Let's begin with a tryptophan. It sits on a helix of our target, a biliverdin-producing heme oxygenase from Rhodobacterales, and offers a broad aromatic face in a site lined with arginines and lysines. Facing it is a helical minibinder of 89 residues.

Here is the target: MMKTDFRHALRERTRTDHDLLDRMITTLDIAQLHDFRVFLQIHHCCFLVMQSRSLDQGLSTAPLSSMIDGLAMDLNIVSCNQSEIDLPIPSALDPLSIDYMVAGSRLGSKILYKRWSASTHPCVQRANTYFGQTSDPKLWSETCRALSAVPSGSERADIIVEDTKIQFQLFAAAFAKIVTAEDTLS

And the starting binder: MSEIDRFIADYLADDSGSDEESILAKLALRHKARARERYLELLREGPRSGEEAREFARLAARMPGLGIFMDYYAVDAQDEYEELRRARR

A model of the two together, with the target as the first chain:
Amino acid sequence: MMKTDFRHALRERTRTDHDLLDRMITTLDIAQLHDFRVFLQIHHCCFLVMQSRSLDQGLSTAPLSSMIDGLAMDLNIVSCNQSEIDLPIPSALDPLSIDYMVAGSRLGSKILYKRWSASTHPCVQRANTYFGQTSDPKLWSETCRALSAVPSGSERADIIVEDTKIQFQLFAAAFAKIVTAEDTLS
Amino acid sequence: MSEIDRFIADYLADDSGSDEESILAKLALRHKARARERYLELLREGPRSGEEAREFARLAARMPGLGIFMDYYAVDAQDEYEELRRARR
């Protein structure tokens, strides 16, 4: 029997966008300084855009602010010369779509922590704010509950799906621009 | 055993974190490990039906990495976590 719960429908309707981004980000070895820099840059610029385009307060508003601050602190430690990244600016974003992206990213960070913590590079080791942050441990469950309350066939459901695709695409665009810029610098 | 398979096994064996987010991350990784095992089985033997070919294509799209955004398997993890909580009551 096919599930009609919106949290499952959201995952399936955005699967291709998620899988593409995951393949791109997975090419980074965040234990290594260069790739760790790229990782931090992608997340910092994208999270800033997402924060700036949120229609309303959401479950992830406070965690997202803390994540942005931690990324900025860590970038200060590992980066010395960074160009502004010209990203496509989305229209307004539904806060529940942002919650889905941030909460999912928090779970991914739990796994990435193991890879980051294995780094032998002194600068990577010192840049420990983003991966060392505690978060609301119930953010994912609360986000799932809120998504399940959205009727799958509703106009809001369609908006959340589109906004989630836009955010995955924003990350992919940031990856492409940052990796290309790093390849042209020595 | 591949580098990714070893990482998954080591992470699952590590007794780190008992908070909900850590438990969900482990459950999500376990779901990925099962999917990867099935993917490798189909890769080795080749799909034998149209249904298996479609299954293989879906799995192949997700197998290159560890899932930096764990939202795909995080939904399965939440389902399992909710079931485990209900079973304890």
């Amino acid at each position: 029997m096919m599930k009609t719960d919106f949290r499952h429908a959201l995952r399936e309707r955005t699967r291709t966008d998620h899988d593409l981004l995951d393949r791109m980000i997975t090419t980074l070895d965040i234990a290594q300084l260069h790739d760790f820099r790229v990782f931090l840059q992608i997340h910092h610029c994208c999270f800033l855009v997402m924060q700036s385009r949120s229609l309303d307060q959401g479950l992830s508003t406070a965690p997202l602010s803390s994540m942005i601050d931690g990324l900025a602190m860590d970038l200060n430690i590992v980066s010395c010369n960074q160009s502004e990244i010209d990203l496509p600016i989305p229209s307004a974003l539904d806060p529940l779509s942002i919650d889905y992206m941030v909460a999912g990213s928090r779970l991914g960070s739990k796994i990435l922590y193991k890879r980051w913590s294995a780094s032998t590079h002194p600068c990577v080791q010192r840049a420990n704010t983003y991966f060392g942050q505690t978060s609301d441990p119930k953010l994912w469950s609360e986000t799932c509950r809120a998504l399940s309350a959205v009727p799958s066939g509703s106009e809001r459901a369609d908006i959340i799906v589109e906004d989630t695709k836009i955010q995955f695409q924003l990350f992919a665009a940031a990856f492409a621009k940052i990796v290309t810029a790093e390849d042209t610098l020595s | 055993m591949s580098e990714i398979d070893r990482f998954i096994a080591d992470y699952l064996a590590d007794d780190s974190g008992s908070d909900e987010e850590s438990i969900l991350a482990k459950l999500a990784l376990r779901h990925k490990a099962r999917a990867r095992e099935r993917y490798l089985e189909l890769l080795r033997e080749g799909p034998r039906s149209g249904e298996e070919a479609r299954e293989f294509a879906r799995l192949a799209a997700r197998m290159p990495g560890l899932g930096i955004f764990m939202d795909y398997y995080a939904v399965d993890a939440q389902d399992e976590y909710e079931e485990l909580r209900r079973a304890r009551r």

The structures and binding effects we discuss, however believable, are computed and have not been measured.

That tryptophan is the target's Trp140, and the binder's Leu24, Ala74, Val75 and Gln78 gather around it. Each trial mutates the best design so far, which I'll call the incumbent, and is judged against it.

## Trial 1: Asp14 and Asp76

We change the binder's Asp14 to Ser and Asp76 to Gln, and the design ranks worse. Asp14, in a loop, forms a salt bridge with the target's Lys114, and Asp76, on helix 4, forms one with its Arg11. The neutral replacements only graze those partners. Lost charge pairing is the likely cost, though we can't divide it between the two.

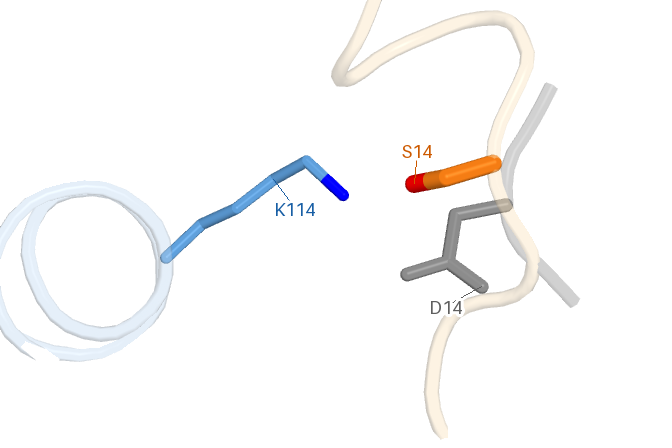
Binder Asp14 to Ser beside target Lys114, with the old side chain gray, the new one orange and target residues blue. The close-ups each come from a single predicted structure, whose polar contacts are dashed; some don't hold up in repeat predictions, and the text doesn't count them.

## Trial 2: Gly67 and Ala74

Gly67 to Ala with Ala74 to Ile gives a much poorer predicted binder. The original residues make backbone hydrogen bonds, loop residue Gly67 to the target's Asp22 and helix 4's Ala74 to its Trp140. The variant can't be placed reliably. Perhaps larger side chains don't fit where the backbone comes so close.

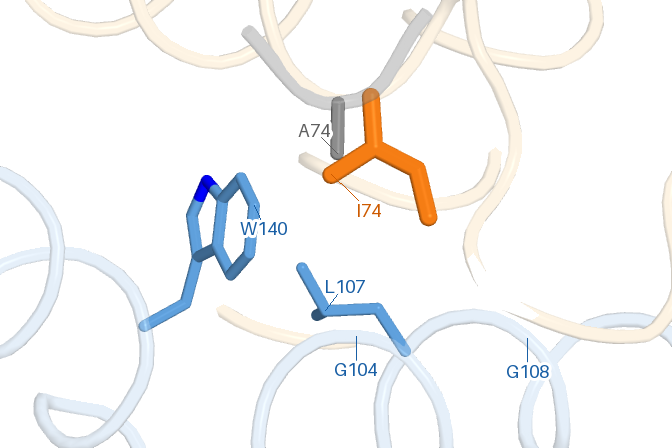
Binder Ala74 to Ile, with target Gly104, Leu107, Gly108 and Trp140.

## Trial 3: Glu21

On helix 2, Glu21 to Tyr is predicted to diminish binding. The glutamate pairs with the target's Lys110 and hydrogen-bonds to its Ser135. Tyrosine reaches more of the target, including Arg106 and Trp140, but keeps neither polar bond, and the binder's Leu24 loses Trp140. The extra surface apparently doesn't repay those losses.

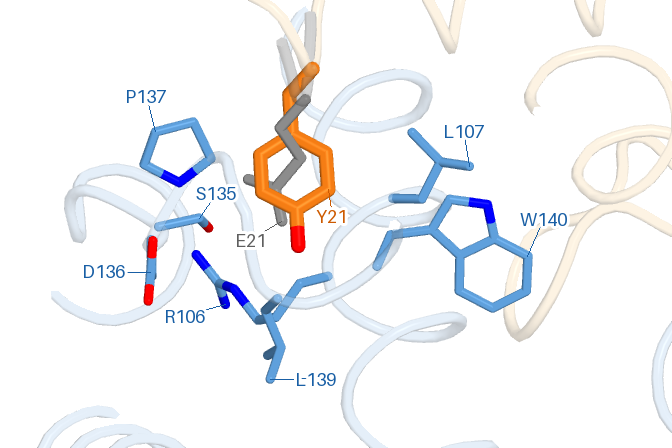
Binder Glu21 to Tyr, with target Arg106, Leu107, Ser135, Pro137 and Trp140.

## Trial 4: Glu20 and Ile68

Next come Glu20 to Asn and Ile68 to Arg, which together rank far worse. In the incumbent, Glu20 on helix 2 hydrogen-bonds to the target's Ser141, while the loop's Ile68 nestles against its Ile25 and Leu112. No dependable arrangement emerges for the variant. A charge among greasy side chains could be costly, but so could shortening Glu20.

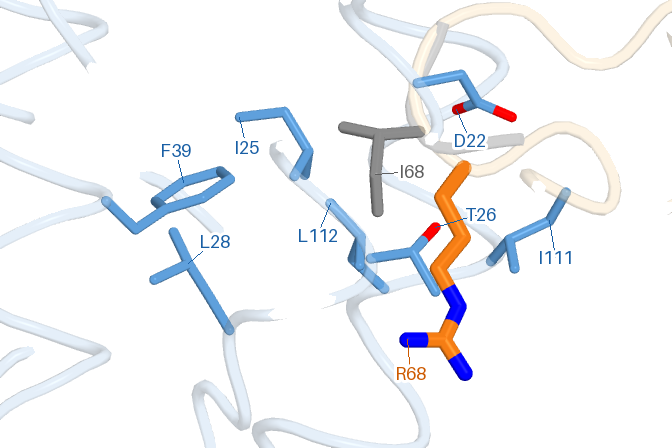
Binder Ile68 to Arg, with target Asp22, Ile25, Phe39, Ile111 and Leu112.

## Trial 5: Glu37 and Asp71

Glu37 to Arg and Asp71 to Asn are together predicted to boost binding. Position 37, on helix 2, has no lasting target contact either way. On helix 4, Asp71 only brushes the target's His18 and Gly104, whereas asparagine settles against His18, Tyr100 and Trp140 and hydrogen-bonds to the Tyr100 backbone. A neutral amide plausibly suits this enclosed spot better than a charge, though neither mutation is tested alone.

The binder's Ile68 also gains the target's Phe39 and His43, while its Glu82 loses a salt bridge to target Arg7. We carry both mutations forward.

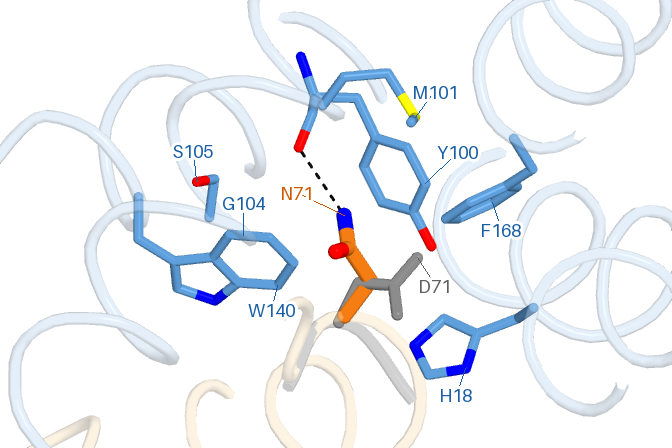
Binder Asp71 to Asn, with target His18, Tyr100, Gly104 and Trp140.

## Trial 6: Ala61

Ala61 to Arg, on helix 3, is predicted to be very harmful. Both side chains make only glancing contact with the target's Asp19 and Arg23, so the contacts don't explain the drop.

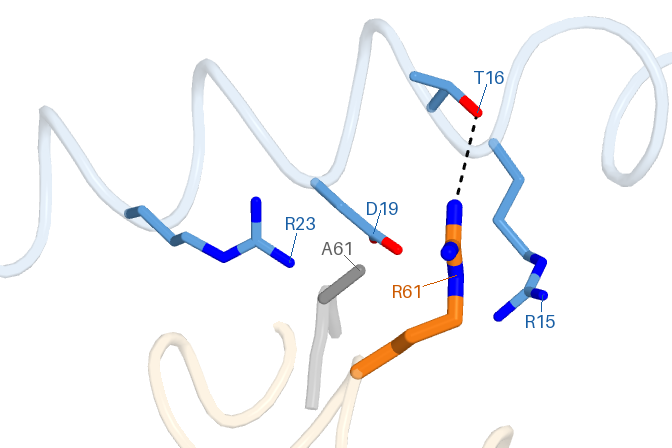
Binder Ala61 to Arg, with target Arg15, Thr16, Asp19 and Arg23.

## Trial 7: Phe7 and Glu20

With Phe7 to Tyr and Glu20 to Gln, the design ranks far worse. Phe7, on helix 1, rests on the target's Ile111, Lys114 and Arg115, and Glu20 meets its Lys138 and Ser141. The variant's position is uncertain. Either the added hydroxyl or the missing negative charge near Lys138 could be responsible.

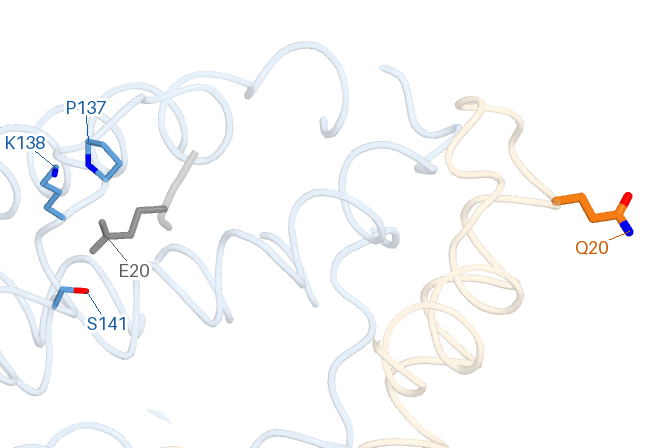
Binder Glu20 to Gln, overlaid on the earlier design's pose, with target Pro137, Lys138 and Ser141.

## Trial 8: Asp76

Asp76 to Trp, on its own, makes a much poorer predicted binder. A bulky, neutral ring can't replace the salt bridge to the target's Arg11, and no convincing complex is found. Taken with the glutamine in trial 1, this suggests a preference for a small acid here.

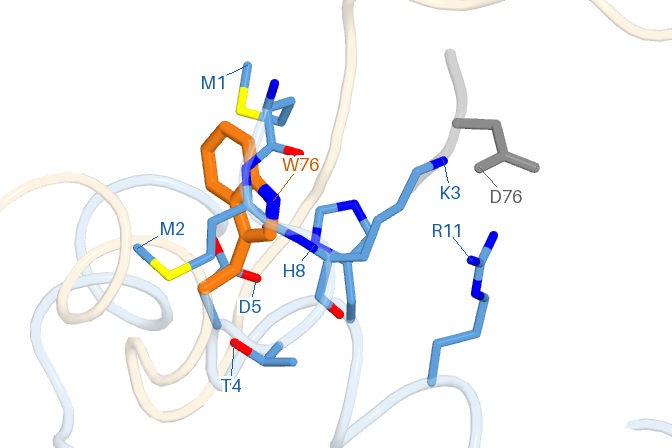
Binder Asp76 to Trp, overlaid on the earlier design's pose, with target Asp5, His8 and Arg11.

## Trial 9: Glu20 and Ala74

Glu20 to Ile with Ala74 to Lys is predicted to diminish binding sharply. Isoleucine lies against the target's Pro137 and Lys138 but gives up the hydrogen bond to Ser141. Lysine keeps Trp140, reaches Leu107 and bonds to the Gly104 backbone, possibly burying its charge in the process. Every substitution at these two positions has fared badly, but always alongside another mutation.

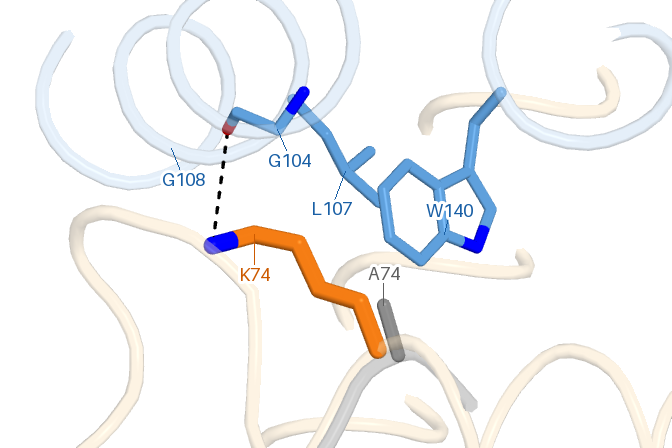
Binder Ala74 to Lys, with target Gly104, Leu107, Gly108 and Trp140.

## Trial 10: Lys32

Lys32 to Tyr, on helix 2, ranks better. Neither residue holds a persistent contact with the target. What shifts is the binder's Ile68, which leaves the target's Ile25 and Phe171 for Ser105, Gly108 and Tyr130. The effect may be indirect, through the way the binder supports that loop. Tyr32 joins Arg37 and Asn71 in the incumbent.

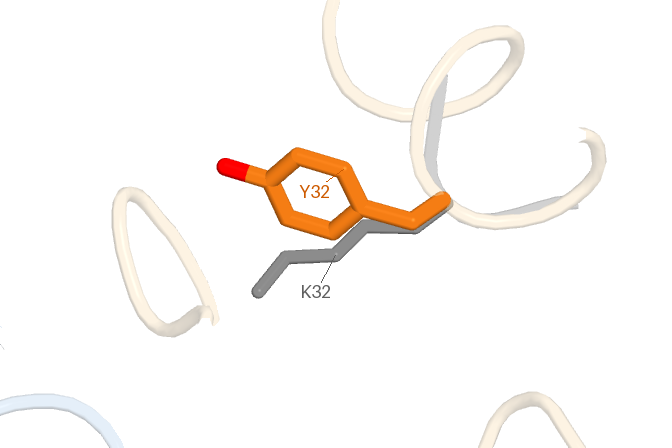
Binder Lys32 to Tyr, with no target residue near enough to draw.

## Trial 11: Pro64

Pro64 to Asn is predicted to be very harmful. This loop proline only skims the target's Thr26, yet without it the binder has no well-defined placement. Proline restricts the backbone, so it may shape the loop that presents the binder's Ile68 and Phe69.

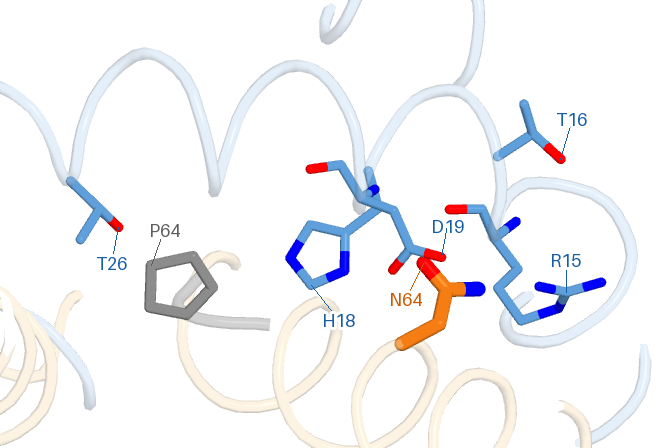
Binder Pro64 to Asn, overlaid on the earlier design's pose, with target His18, Asp19 and Thr26.

## Trial 12: Asp14 and Phe69

Asp14 to Ala plus Phe69 to Met yields a poorer predicted binder. Alanine drops the salt bridge to the target's Lys114. The loop's Phe69 fills a largely hydrophobic pocket made of the target's Leu21, Met101, Ser105, Phe168 and Phe171, and methionine keeps all but Leu21. Either the lost charge or a looser fit could matter.

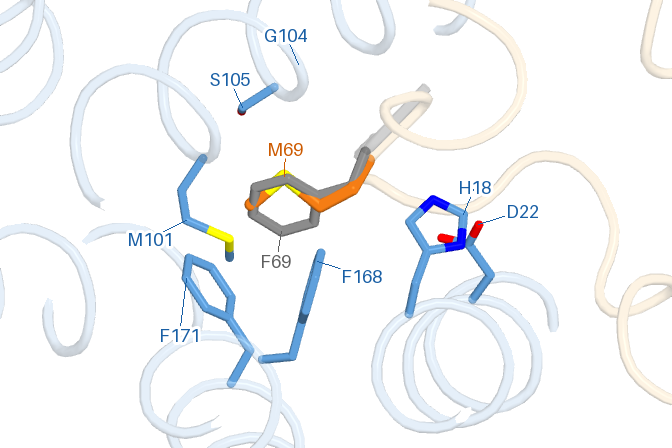
Binder Phe69 to Met, with target His18, Met101, Ser105, Phe168 and Phe171.

## Trial 13: Ala61 and Phe69

Now we try Ala61 to Met and Phe69 to Leu, and the pair ranks worse. Met61 gains a backbone hydrogen bond to the target's Arg23. Leu69 leans toward the target's His18 and Asp22 and loses Met101, Ser105 and Phe171. Leucine may underfill the pocket, although trial 6 warns that position 61 is sensitive too.

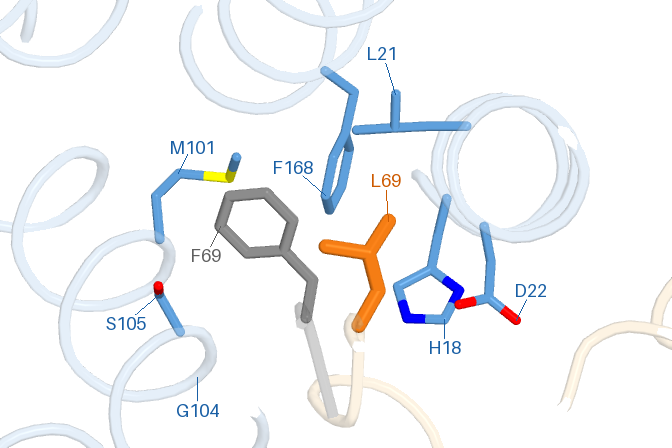
Binder Phe69 to Leu, with target His18, Leu21, Asp22, Met101 and Phe168.

## Trial 14: Asn71 and Tyr72

Asn71 to His and Tyr72 to Asp, neighbors on helix 4, are jointly predicted to be harmful. Histidine keeps the bond to the target's Tyr100 backbone and adds contacts, including Met101 and Phe168. Tyr72 lies along the target's Arg11 and Arg15; aspartate forms salt bridges with both, but comes close to the target's negative Asp19. Repulsion, loss of the ring or crowding by histidine might outweigh the new bonds.

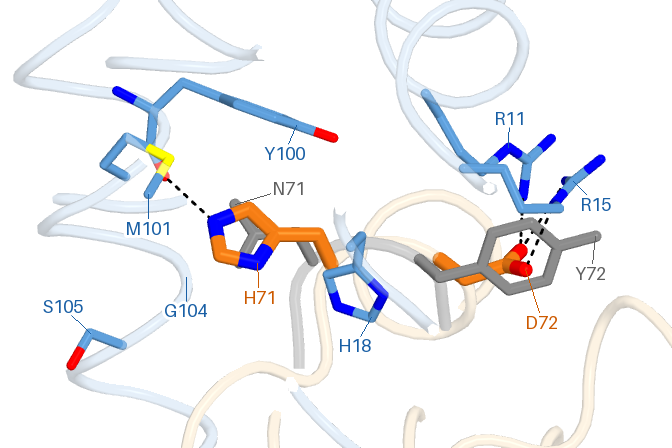
Binder Asn71 to His and Tyr72 to Asp, with target Arg11, Arg15, His18, Tyr100 and Met101.

## Trial 15: Leu29 and Val75

The combination of Leu29 to Asn and Val75 to Thr ranks worse. On helix 2, asparagine still touches the target's Ile111, as leucine does. On helix 4, threonine retains the target's His8 and Arg11 but no longer presses against Arg7 or Trp140. The binder's Phe7 loses its contacts as well. Both mutations put polar groups into nonpolar packing, a plausible cost.

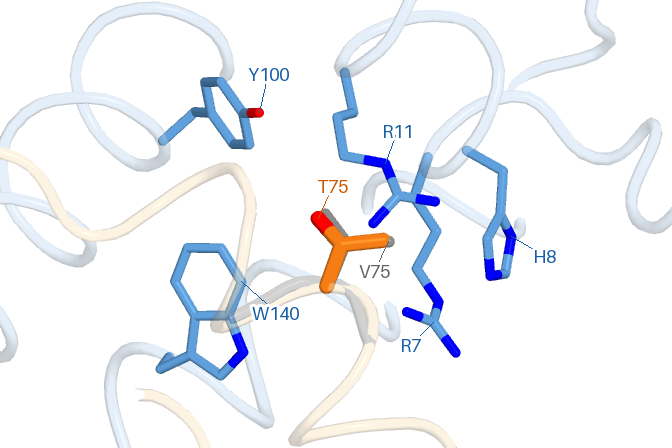
Binder Val75 to Thr, with target Arg7, His8, Arg11, Tyr100 and Trp140.

## Trial 16: Phe7 and Phe69

Phe7 to Leu together with Phe69 to Tyr is predicted to diminish binding. Leu7 lets go of the target's Ile111 and Lys114 and hardly reaches Arg115. Tyr69 gains a hydrogen bond to the target's His43 but loses Met101 and Phe168. Reduced packing at either position could account for the result.

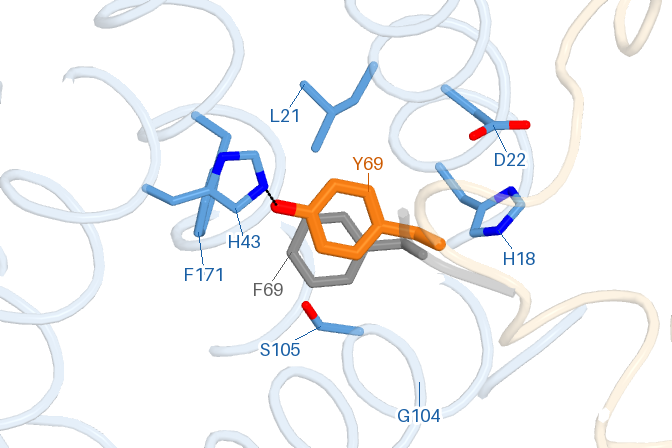
Binder Phe69 to Tyr, with target His18, Leu21, His43, Ser105 and Phe171.

## Trial 17: Leu29

Leu29 to Tyr gives a poorer predicted binder. Contact with the target's Ile111 survives, so that alone explains little. Farther off, the binder's Ile68 returns to the target's Ile25 and gives up Ser105, Gly108 and Tyr130, the contacts it gained in trial 10. The larger ring may disturb how the loop sits.

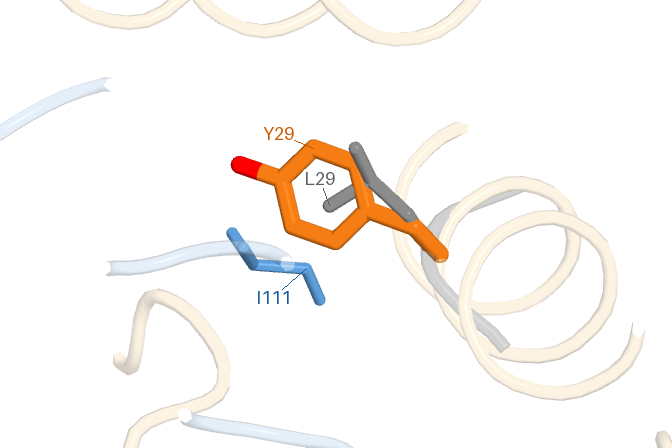
Binder Leu29 to Tyr, beside target Ile111.

## What this target wants

The best design overall is the incumbent from trial 10, carrying Lys32 to Tyr, Glu37 to Arg and Asp71 to Asn. It ranks far better than the start, and its interface is predicted with confidence.

Its sequence is: MSEIDRFIADYLADDSGSDEESILAKLALRHYARARRRYLELLREGPRSGEEAREFARLAARMPGLGIFMNYYAVDAQDEYEELRRARR

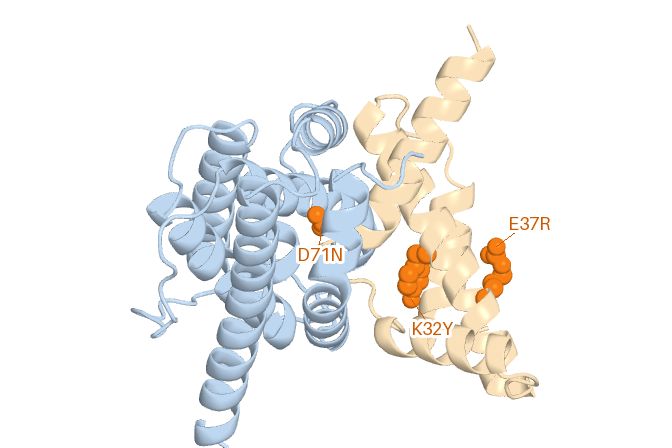
The whole final complex, with the target pale blue, the binder pale orange and the side chains that differ from the start as orange spheres.

So what do the predictions favor? At the center, they favor a binder loop with hydrophobic Ile68 near the target's Phe39 and Leu112, and Phe69 in the pocket by its Phe168 and Phe171, apparently supported by Pro64 and Gly67. Around the target's Trp140, they favor a neutral amide at binder position 71, a small Ala74 and a nonpolar Val75. The binder's Phe7 and Leu29 cover the target's Ile111, and its Tyr72 lies along Arg11 and Arg15.

At the rim, they favor acids: the binder's Asp14, Glu20, Glu21 and Asp76, facing the target's Lys114, Lys138, Lys110 and Arg11 respectively. Away from the interface, tyrosine is preferred to lysine at binder position 32.

The clearest things to avoid, each tested alone, are large aromatics at binder positions 21, 29 and 76, arginine at 61, and asparagine in place of Pro64. The other preferences rest on paired mutations and are less certain. And be wary of a side chain whose only merit is touching more of the target, because here the predictions favor chemistry that matches its surroundings.